# Mutating a minibinder against a DUF2384 domain-containing protein

Target, a DUF2384 domain-containing protein from Alphaproteobacteria: MQRAVVSLGTRWELTDDEMAVLLGGVSVRTYARWKVGQLGRAGIDTAARMSNLMGIHKALRLLFKDAARGYGWIKRENTTFGGKTALDVMLGGQLTDLMRVRSYLDTVRGAW

Starting binder and first template: SEEREKLIKKYAREIFDAAIEYDDDFLLLDKTLRKAAEDYGNSEEFEEEVWETVFEMFEEEWEEEE

Predicted complex (target, then binder):
């Protein structure tokens, strides 16, 4: 999943610092190595985080007809998050922060 | 190898369809792929090529649904 997550971070236009926060136990230097194809096994916590990021991407792909709106959604202010963006929530640094955003998107998709 | 590329695309299609149709968890799908890839020697690189192909399918088929 590491190569797919790197591609997703590029599409979301996130910094290496932001991606390192989302991935938890991954340093900025380690993430930079992933970007040039120098991969290694991810720990269990990082693997769970990557799974949630891919799940968020899937949910956005299913919710939005326009790819640009789907990729831009995490940077839009949202009343559900108290006026913060989904990205602000995700940058909280916990796996459960990612799970909250994913769960919200799955709920919204199911309501339709 | 042409045969390796065909197998990568086969697994990527299976993962993509499972994620979309059956709402399967990506962590489970990754574990399943890892077991299936054990026979290819350098399973980590093979697995990562499969996942990158899955991501490309998400992008390409997103446009297709328009």
């Amino acid at each position: 999943m590491q190569r797919a997550v790197v591609s997703l971070g590029t599409r979301w236009e996130l910094t290496d610092d932001e991606m390192a926060v989302l991935l938890g136990g991954v340093s900025v230097r380690t993430y930079a190595r992933w970007k040039v194809g120098q991969l290694g096994r991810a720990g269990i916590d990082t693997a769970a985080r990557m799974s949630n990021l891919m799940g968020i991407h899937k949910a956005l792909r299913l919710l939005f007809k326009d790819a640009a709106r789907g990729y831009g959604w995490i940077k839009r202010e949202n009343t559900t998050f108290g006026g913060k963006t989904a990205l602000d929530v995700m940058l909280g640094g916990q796996l459960t922060d990612l799970m909250r955003v994913r769960s919200y998107l799955d709920t919204v998709r199911g309501a339709w | 190898s042409e045969e390796r590329e065909k197998l990568i695309k086969k697994y990527a299609r299976e993962i993509f369809d499972a994620a979309i149709e059956y709402d399967d968890d990506f962590l489970l799908l990754d574990k399943t792929l890892r077991k299936a890839a054990e026979d290819y020697g350098n399973s980590e690189e093979f697995e990562e090529e499969v996942w990158e192909t899955v991501f490309e399918m998400f992008e390409e088929e997103w446009e297709e649904e328009e």

All structures and binding outcomes below were predicted by computation, and none was measured.

## Phe16→Leu + Leu27→Gln + Phe55→Trp

Versus the template, this candidate was predicted to bind far worse, and it yielded no reliable pose. Binder Phe55 had nestled against target Ala4, Ser7, Leu8, Arg11 and His57. Tryptophan may have been too large there, although the other mutations could have contributed.

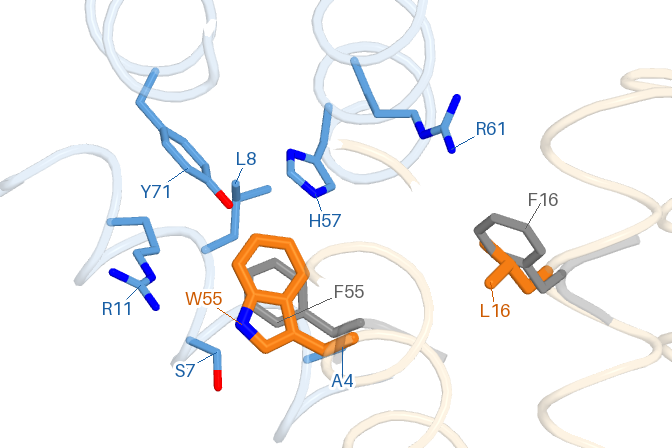
Phe55→Trp and Phe16→Leu on the template's pose near target Leu8, His57 and Arg61, with old side chains gray, new ones orange and target residues blue. These views use one predicted model apiece and draw its polar contacts as dashes; only those that persist from model to model count as bonds in the text.

## Ala19→Leu + Glu49→Leu + Phe55→Trp

These mutations in the binding region strongly disfavored predicted binding, leaving the pose uncertain. Binder Ala19 had hydrogen-bonded to target Lys58 through the backbone, while Glu49 only grazed target Arg3. A second loss with Trp55 added to the suspicion of crowding without isolating it.

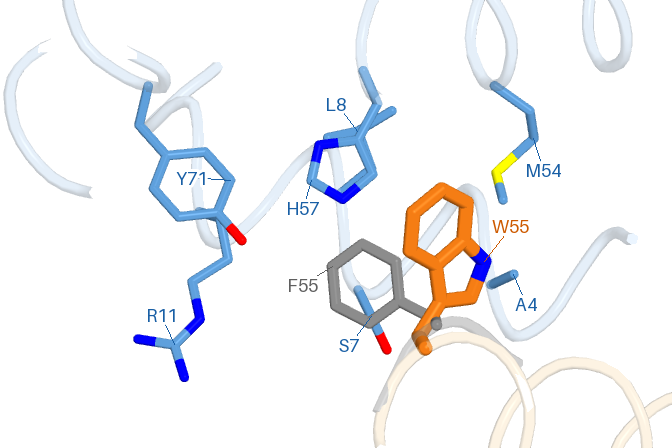
Phe55→Trp on the template's pose beside target Ala4, Leu8 and His57.

## Leu27→Pro + Arg34→Trp + Glu48→Gln

Compared with the template, this trio was predicted to reduce affinity sharply, and no dependable complex emerged. Binder Glu48 had hydrogen-bonded to the backbone of target Met1, Gln2 and Arg3. Neutral glutamine probably suited that stretch less well, and proline may have distorted the binder's second helix.

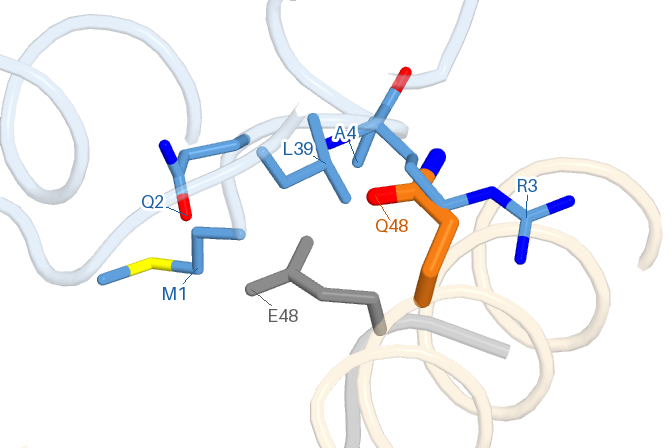
Glu48→Gln on the template's pose near target Met1, Gln2 and Arg3.

## Asp30→Leu + Arg34→Glu + Glu44→Asp

The computed binding outlook was strongly negative, with no trustworthy pose. Binder Asp30 had rested against target Met1, Glu44 had brushed target Arg41, and Arg34 had lacked a steady partner. Such modest contacts did not explain so large a loss.

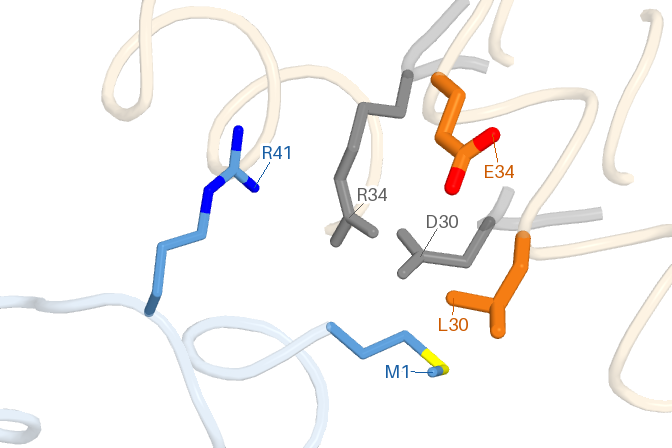
Asp30→Leu and Arg34→Glu on the template's pose near target Met1 and Arg41.

## Glu44→Thr + Phe58→Gln

This candidate looked like a large step backward in the predictions and could not be placed reliably. Binder Phe58 had lain against target His57, Lys58 and Arg61. Lysine and arginine have long hydrocarbon stems, which polar glutamine may have covered poorly.

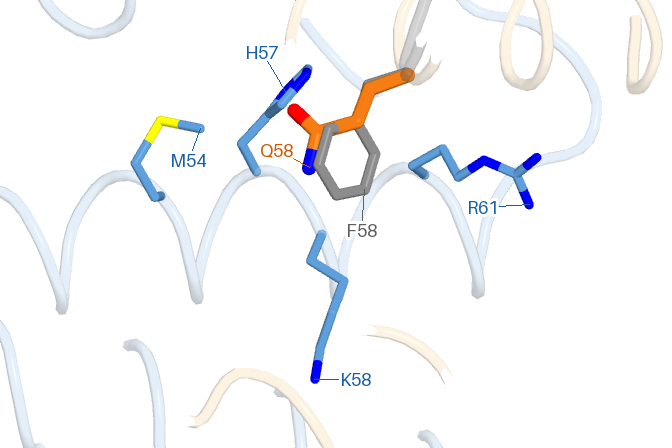
Phe58→Gln on the template's pose beside target His57, Lys58 and Arg61.

## Ala19→Glu + Phe55→Ile + Glu59→Trp

With these mutations, affinity was expected to fall steeply, and the pose was unresolved. Binder Glu59 had formed a salt bridge with target Arg11 and a hydrogen bond with target Tyr71. Tryptophan could not supply that charge, and branched isoleucine may have fitted poorly in place of the flat Phe55 ring.

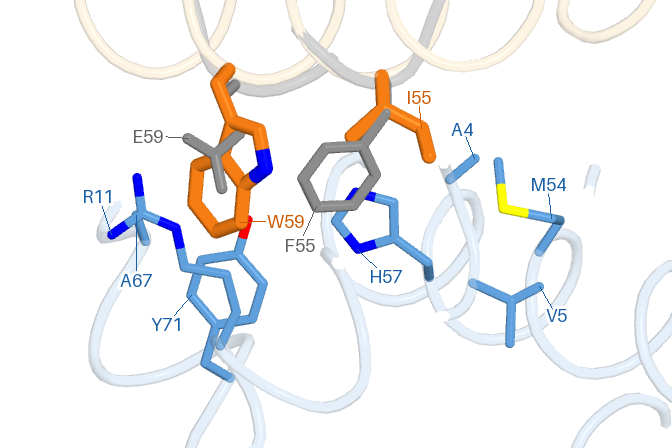
Phe55→Ile and Glu59→Trp on the template's pose near target Arg11, His57 and Tyr71.

## Phe58→Met + Glu65→Gln + Glu66→Gln

Versus the template, this candidate was predicted to bind better, and it became the new template. Binder Met58 retained packing against target Lys58, and Gln66 reached target Asp66. The salt bridge to target Arg61 passed from binder position 65 to Glu61.

Methionine plausibly preserved nonpolar cover that glutamine had not, while removing two acids may have eased repulsion near target Asp66. No single mutation could be credited.

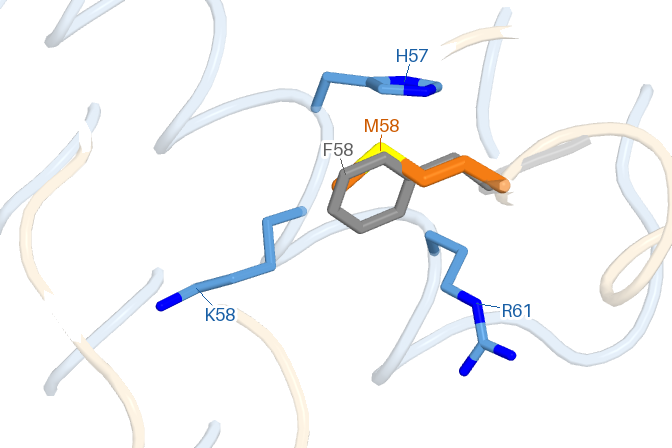
Phe58→Met beside target His57, Lys58 and Arg61.

## Ala19→Lys + Phe26→Tyr

This pair at the interface heavily disfavored modelled binding and gave no credible pose. Binder Phe26 had fitted against target Ser51, Met54, Gly55 and Lys58, where an added hydroxyl may have been hard to bury. Binder Lys19 also risked repelling target Lys58.

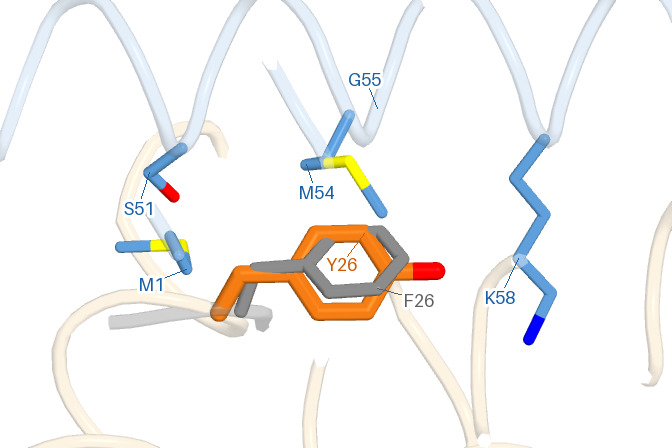
Phe26→Tyr among target Ser51, Met54, Gly55 and Lys58.

## Trp51→Met + Gln66→Arg

Relative to the template, these mutations were predicted to reduce affinity greatly, and the binder's placement became uncertain. Binder Trp51 had covered target Met1, so losing its broad ring may have hurt. Arginine near target Asp66 seemed attractive by charge, but any benefit was hidden.

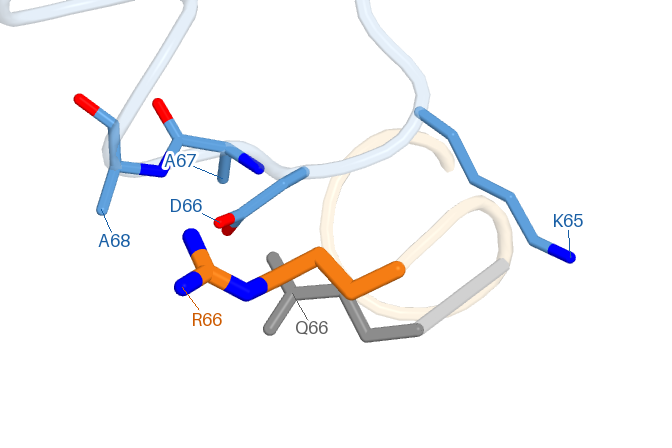
Gln66→Arg on the template's pose near target Lys65 and Asp66.

## Ala19→Ile + Asp24→Glu

The predicted binding outlook was negative. Binder Ile19 kept the backbone hydrogen bond to target Lys58 and added packing there, while binder Arg34 met target Arg41. However, binder Ile20 lost its packing against that lysine, and position 24 lost its faint contact. The larger residue at 19 may simply have displaced its neighbor.

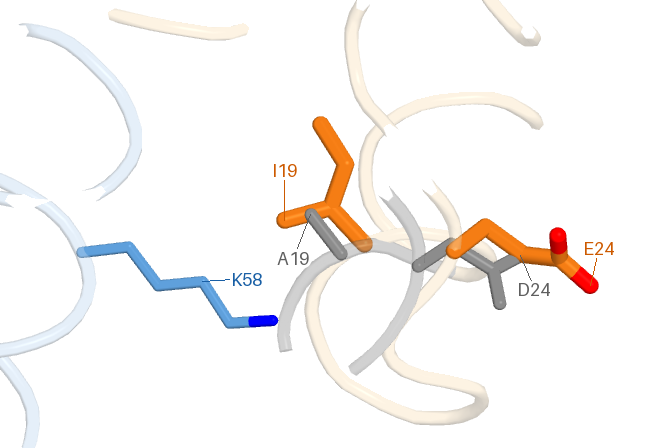
Ala19→Ile and Asp24→Glu around target Lys58.

## Asp23→Ala + Leu27→His + Glu48→Phe

Frankly, the modelled mutant looked like a major setback, with no convincing pose. Binder Asp23 had formed salt bridges with target Lys58 and Arg109, and Glu48 had held the backbone of the target's first residues. Neither replacement side chain could make those polar bonds, a likely reason for the loss.

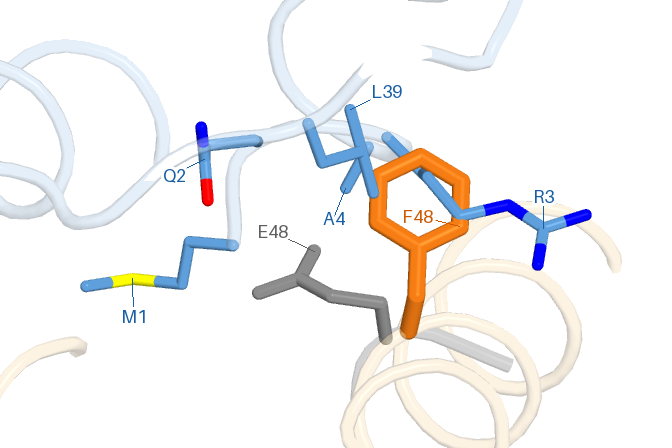
Glu48→Phe on the template's pose near target Met1, Gln2, Arg3 and Leu39.

## Ile15→Val + Glu56→Leu

With this pair, the binder's affinity was expected to rise substantially, and the candidate became the template. Neither position touched the target steadily, before or after. Elsewhere, binder Glu61 traded its salt bridge with target Arg61 for a backbone hydrogen bond, and binder Trp62 gained a bond to that arginine's backbone.

Direct contacts at the mutated sites did not explain the gain. Altered packing or stability within the binder may have positioned its third helix better.

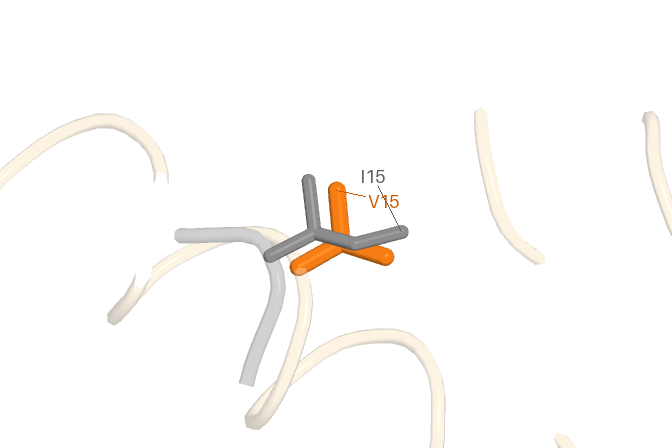
Ile15→Val, with no target residue close enough to draw.

## Asp23→Pro + Asp25→Thr + Leu27→Phe

Versus the template, this candidate was computed to bind far worse and lacked a reliable pose. It stripped two acids from a binder loop facing target Lys58, Arg102 and Arg109, probably spoiling the charge match. Phenylalanine may also have crowded target Ala47 and Ser51.

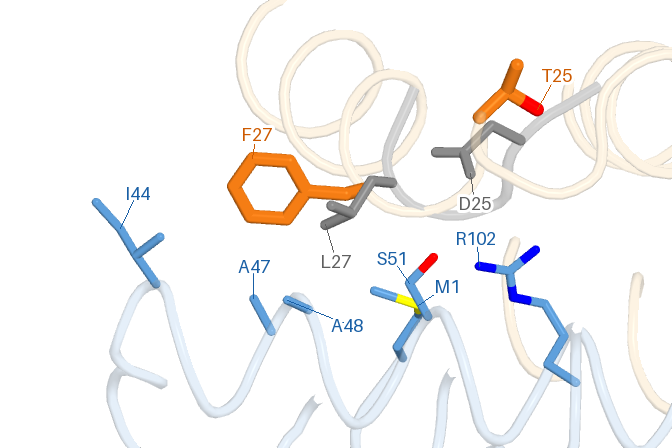
Leu27→Phe and Asp25→Thr near target Ala47, Ser51 and Arg102.

## Glu59→Val + Trp62→Val + Gln66→Asp

These binding-region mutations strongly disfavored predicted binding, and no clear arrangement emerged. Binder Trp62 had spanned target His57, Leu60, Arg61, Ala67, Gly70 and Tyr71 and hydrogen-bonded to the target backbone. Valine was probably too small to replace it, and the charge pairing of binder Glu59 with target Arg11 was removed too.

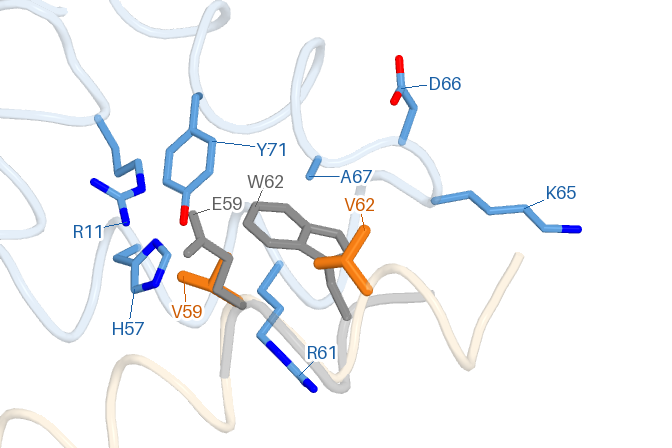
Trp62→Val and Glu59→Val on the template's pose near target Arg11, His57 and Tyr71.

## Phe16→Val + Leu27→Ala + Trp51→Tyr

Compared with the template, this set was predicted to reduce affinity severely, leaving no dependable pose. It shrank binder side chains that had leaned on target Arg61, on Ala47 and Ser51, and on Met1, respectively. Lost aromatic packing was a plausible cause, though the effects could not be separated.

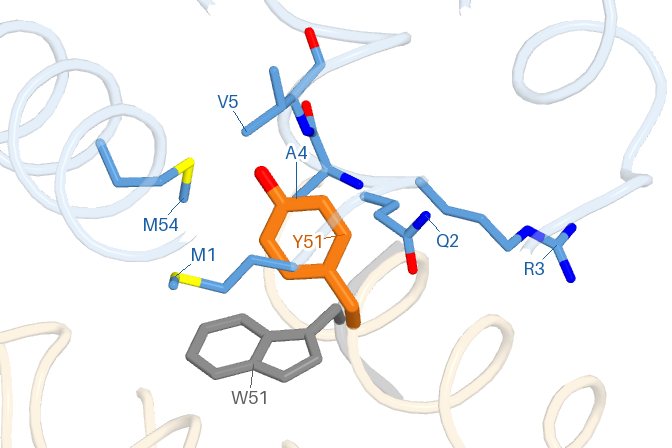
Trp51→Tyr on the template's pose near target Met1, Ala4 and Met54.

## Leu27→Ala + Asp30→Glu + Glu49→Lys

The computed binding outlook was positive, and this candidate became the template. Binder Ala27 only skimmed target Ser51, Glu30 stayed against target Met1, and Lys49 grazed target Arg3. Nearby, binder Asp24 gained a backbone hydrogen bond to target Lys58, Asp25 a salt bridge to target Arg102, and Phe26 contact with target Met1.

The smaller residue at 27 may have let this region settle closer. Its presence here also suggested that the previous candidate had suffered from its aromatic replacements.

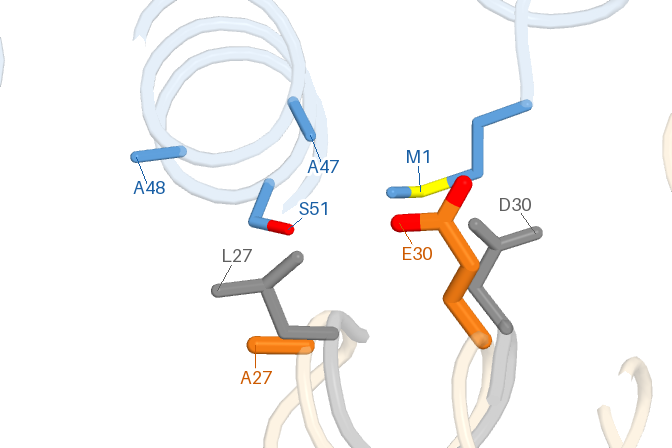
Leu27→Ala and Asp30→Glu near target Met1, Ala47 and Ser51.

## Asp24→Glu + Arg34→Glu + Lys49→Tyr

In the predictions, this mutant looked like a step backward. Binder Tyr49 gained packing and a hydrogen bond with target Arg3, Glu24 kept the backbone bond to target Lys58, and Glu34 removed a like-charge contact with target Arg41. Yet binder Glu47 lost its salt bridge to target Arg41, and Trp62 its bond to the backbone of target Arg61. Those indirect losses may have outweighed the local gains.

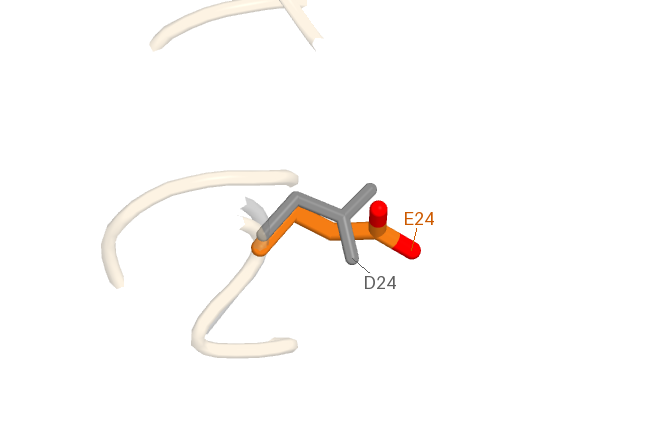
Asp24→Glu, with no target residue near enough to draw.

## The resulting design and the target's preferences

The best design carried Ile15→Val + Leu27→Ala + Asp30→Glu + Glu49→Lys + Glu56→Leu + Phe58→Met + Glu65→Gln + Glu66→Gln. It was predicted to bind far better than the starting binder, with a confidently modelled interface.

Its sequence: SEEREKLIKKYAREVFDAAIEYDDDFALLEKTLRKAAEDYGNSEEFEEKVWETVFLMMEEEWEEQQ

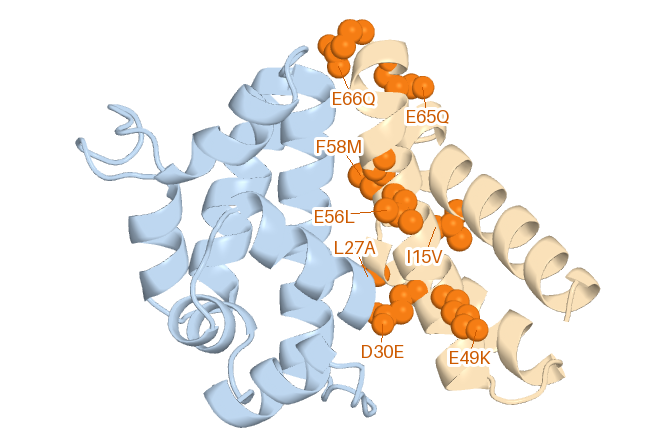
The whole final complex, with the target pale blue, the binder pale orange and side chains changed from the start as orange spheres.

The predictions favored keeping the binder's aromatic anchors: Phe26 against target Met54 and Gly55, Trp51 over target Met1, Phe55 beside target Leu8, and Trp62 between target His57 and Tyr71. They also favored acids around these anchors. Binder Asp23 and Asp25 faced target Lys58, Arg109 and Arg102, Glu48 held the target's N-terminal backbone, and Glu52 and Glu59 paired with target Arg3 and Arg11.

Predicted gains came from combinations that spared this framework, with nonpolar methionine at binder position 58, neutral residues at 65 and 66, a small residue at 27, and the Val15 and Leu56 pair outside the contact surface. The predictions disfavored candidates that altered the aromatic anchors, removed the acids at 23, 48 or 59, enlarged Ala19 or lengthened Asp24. Because every candidate combined mutations, each preference at a single position remained an inference.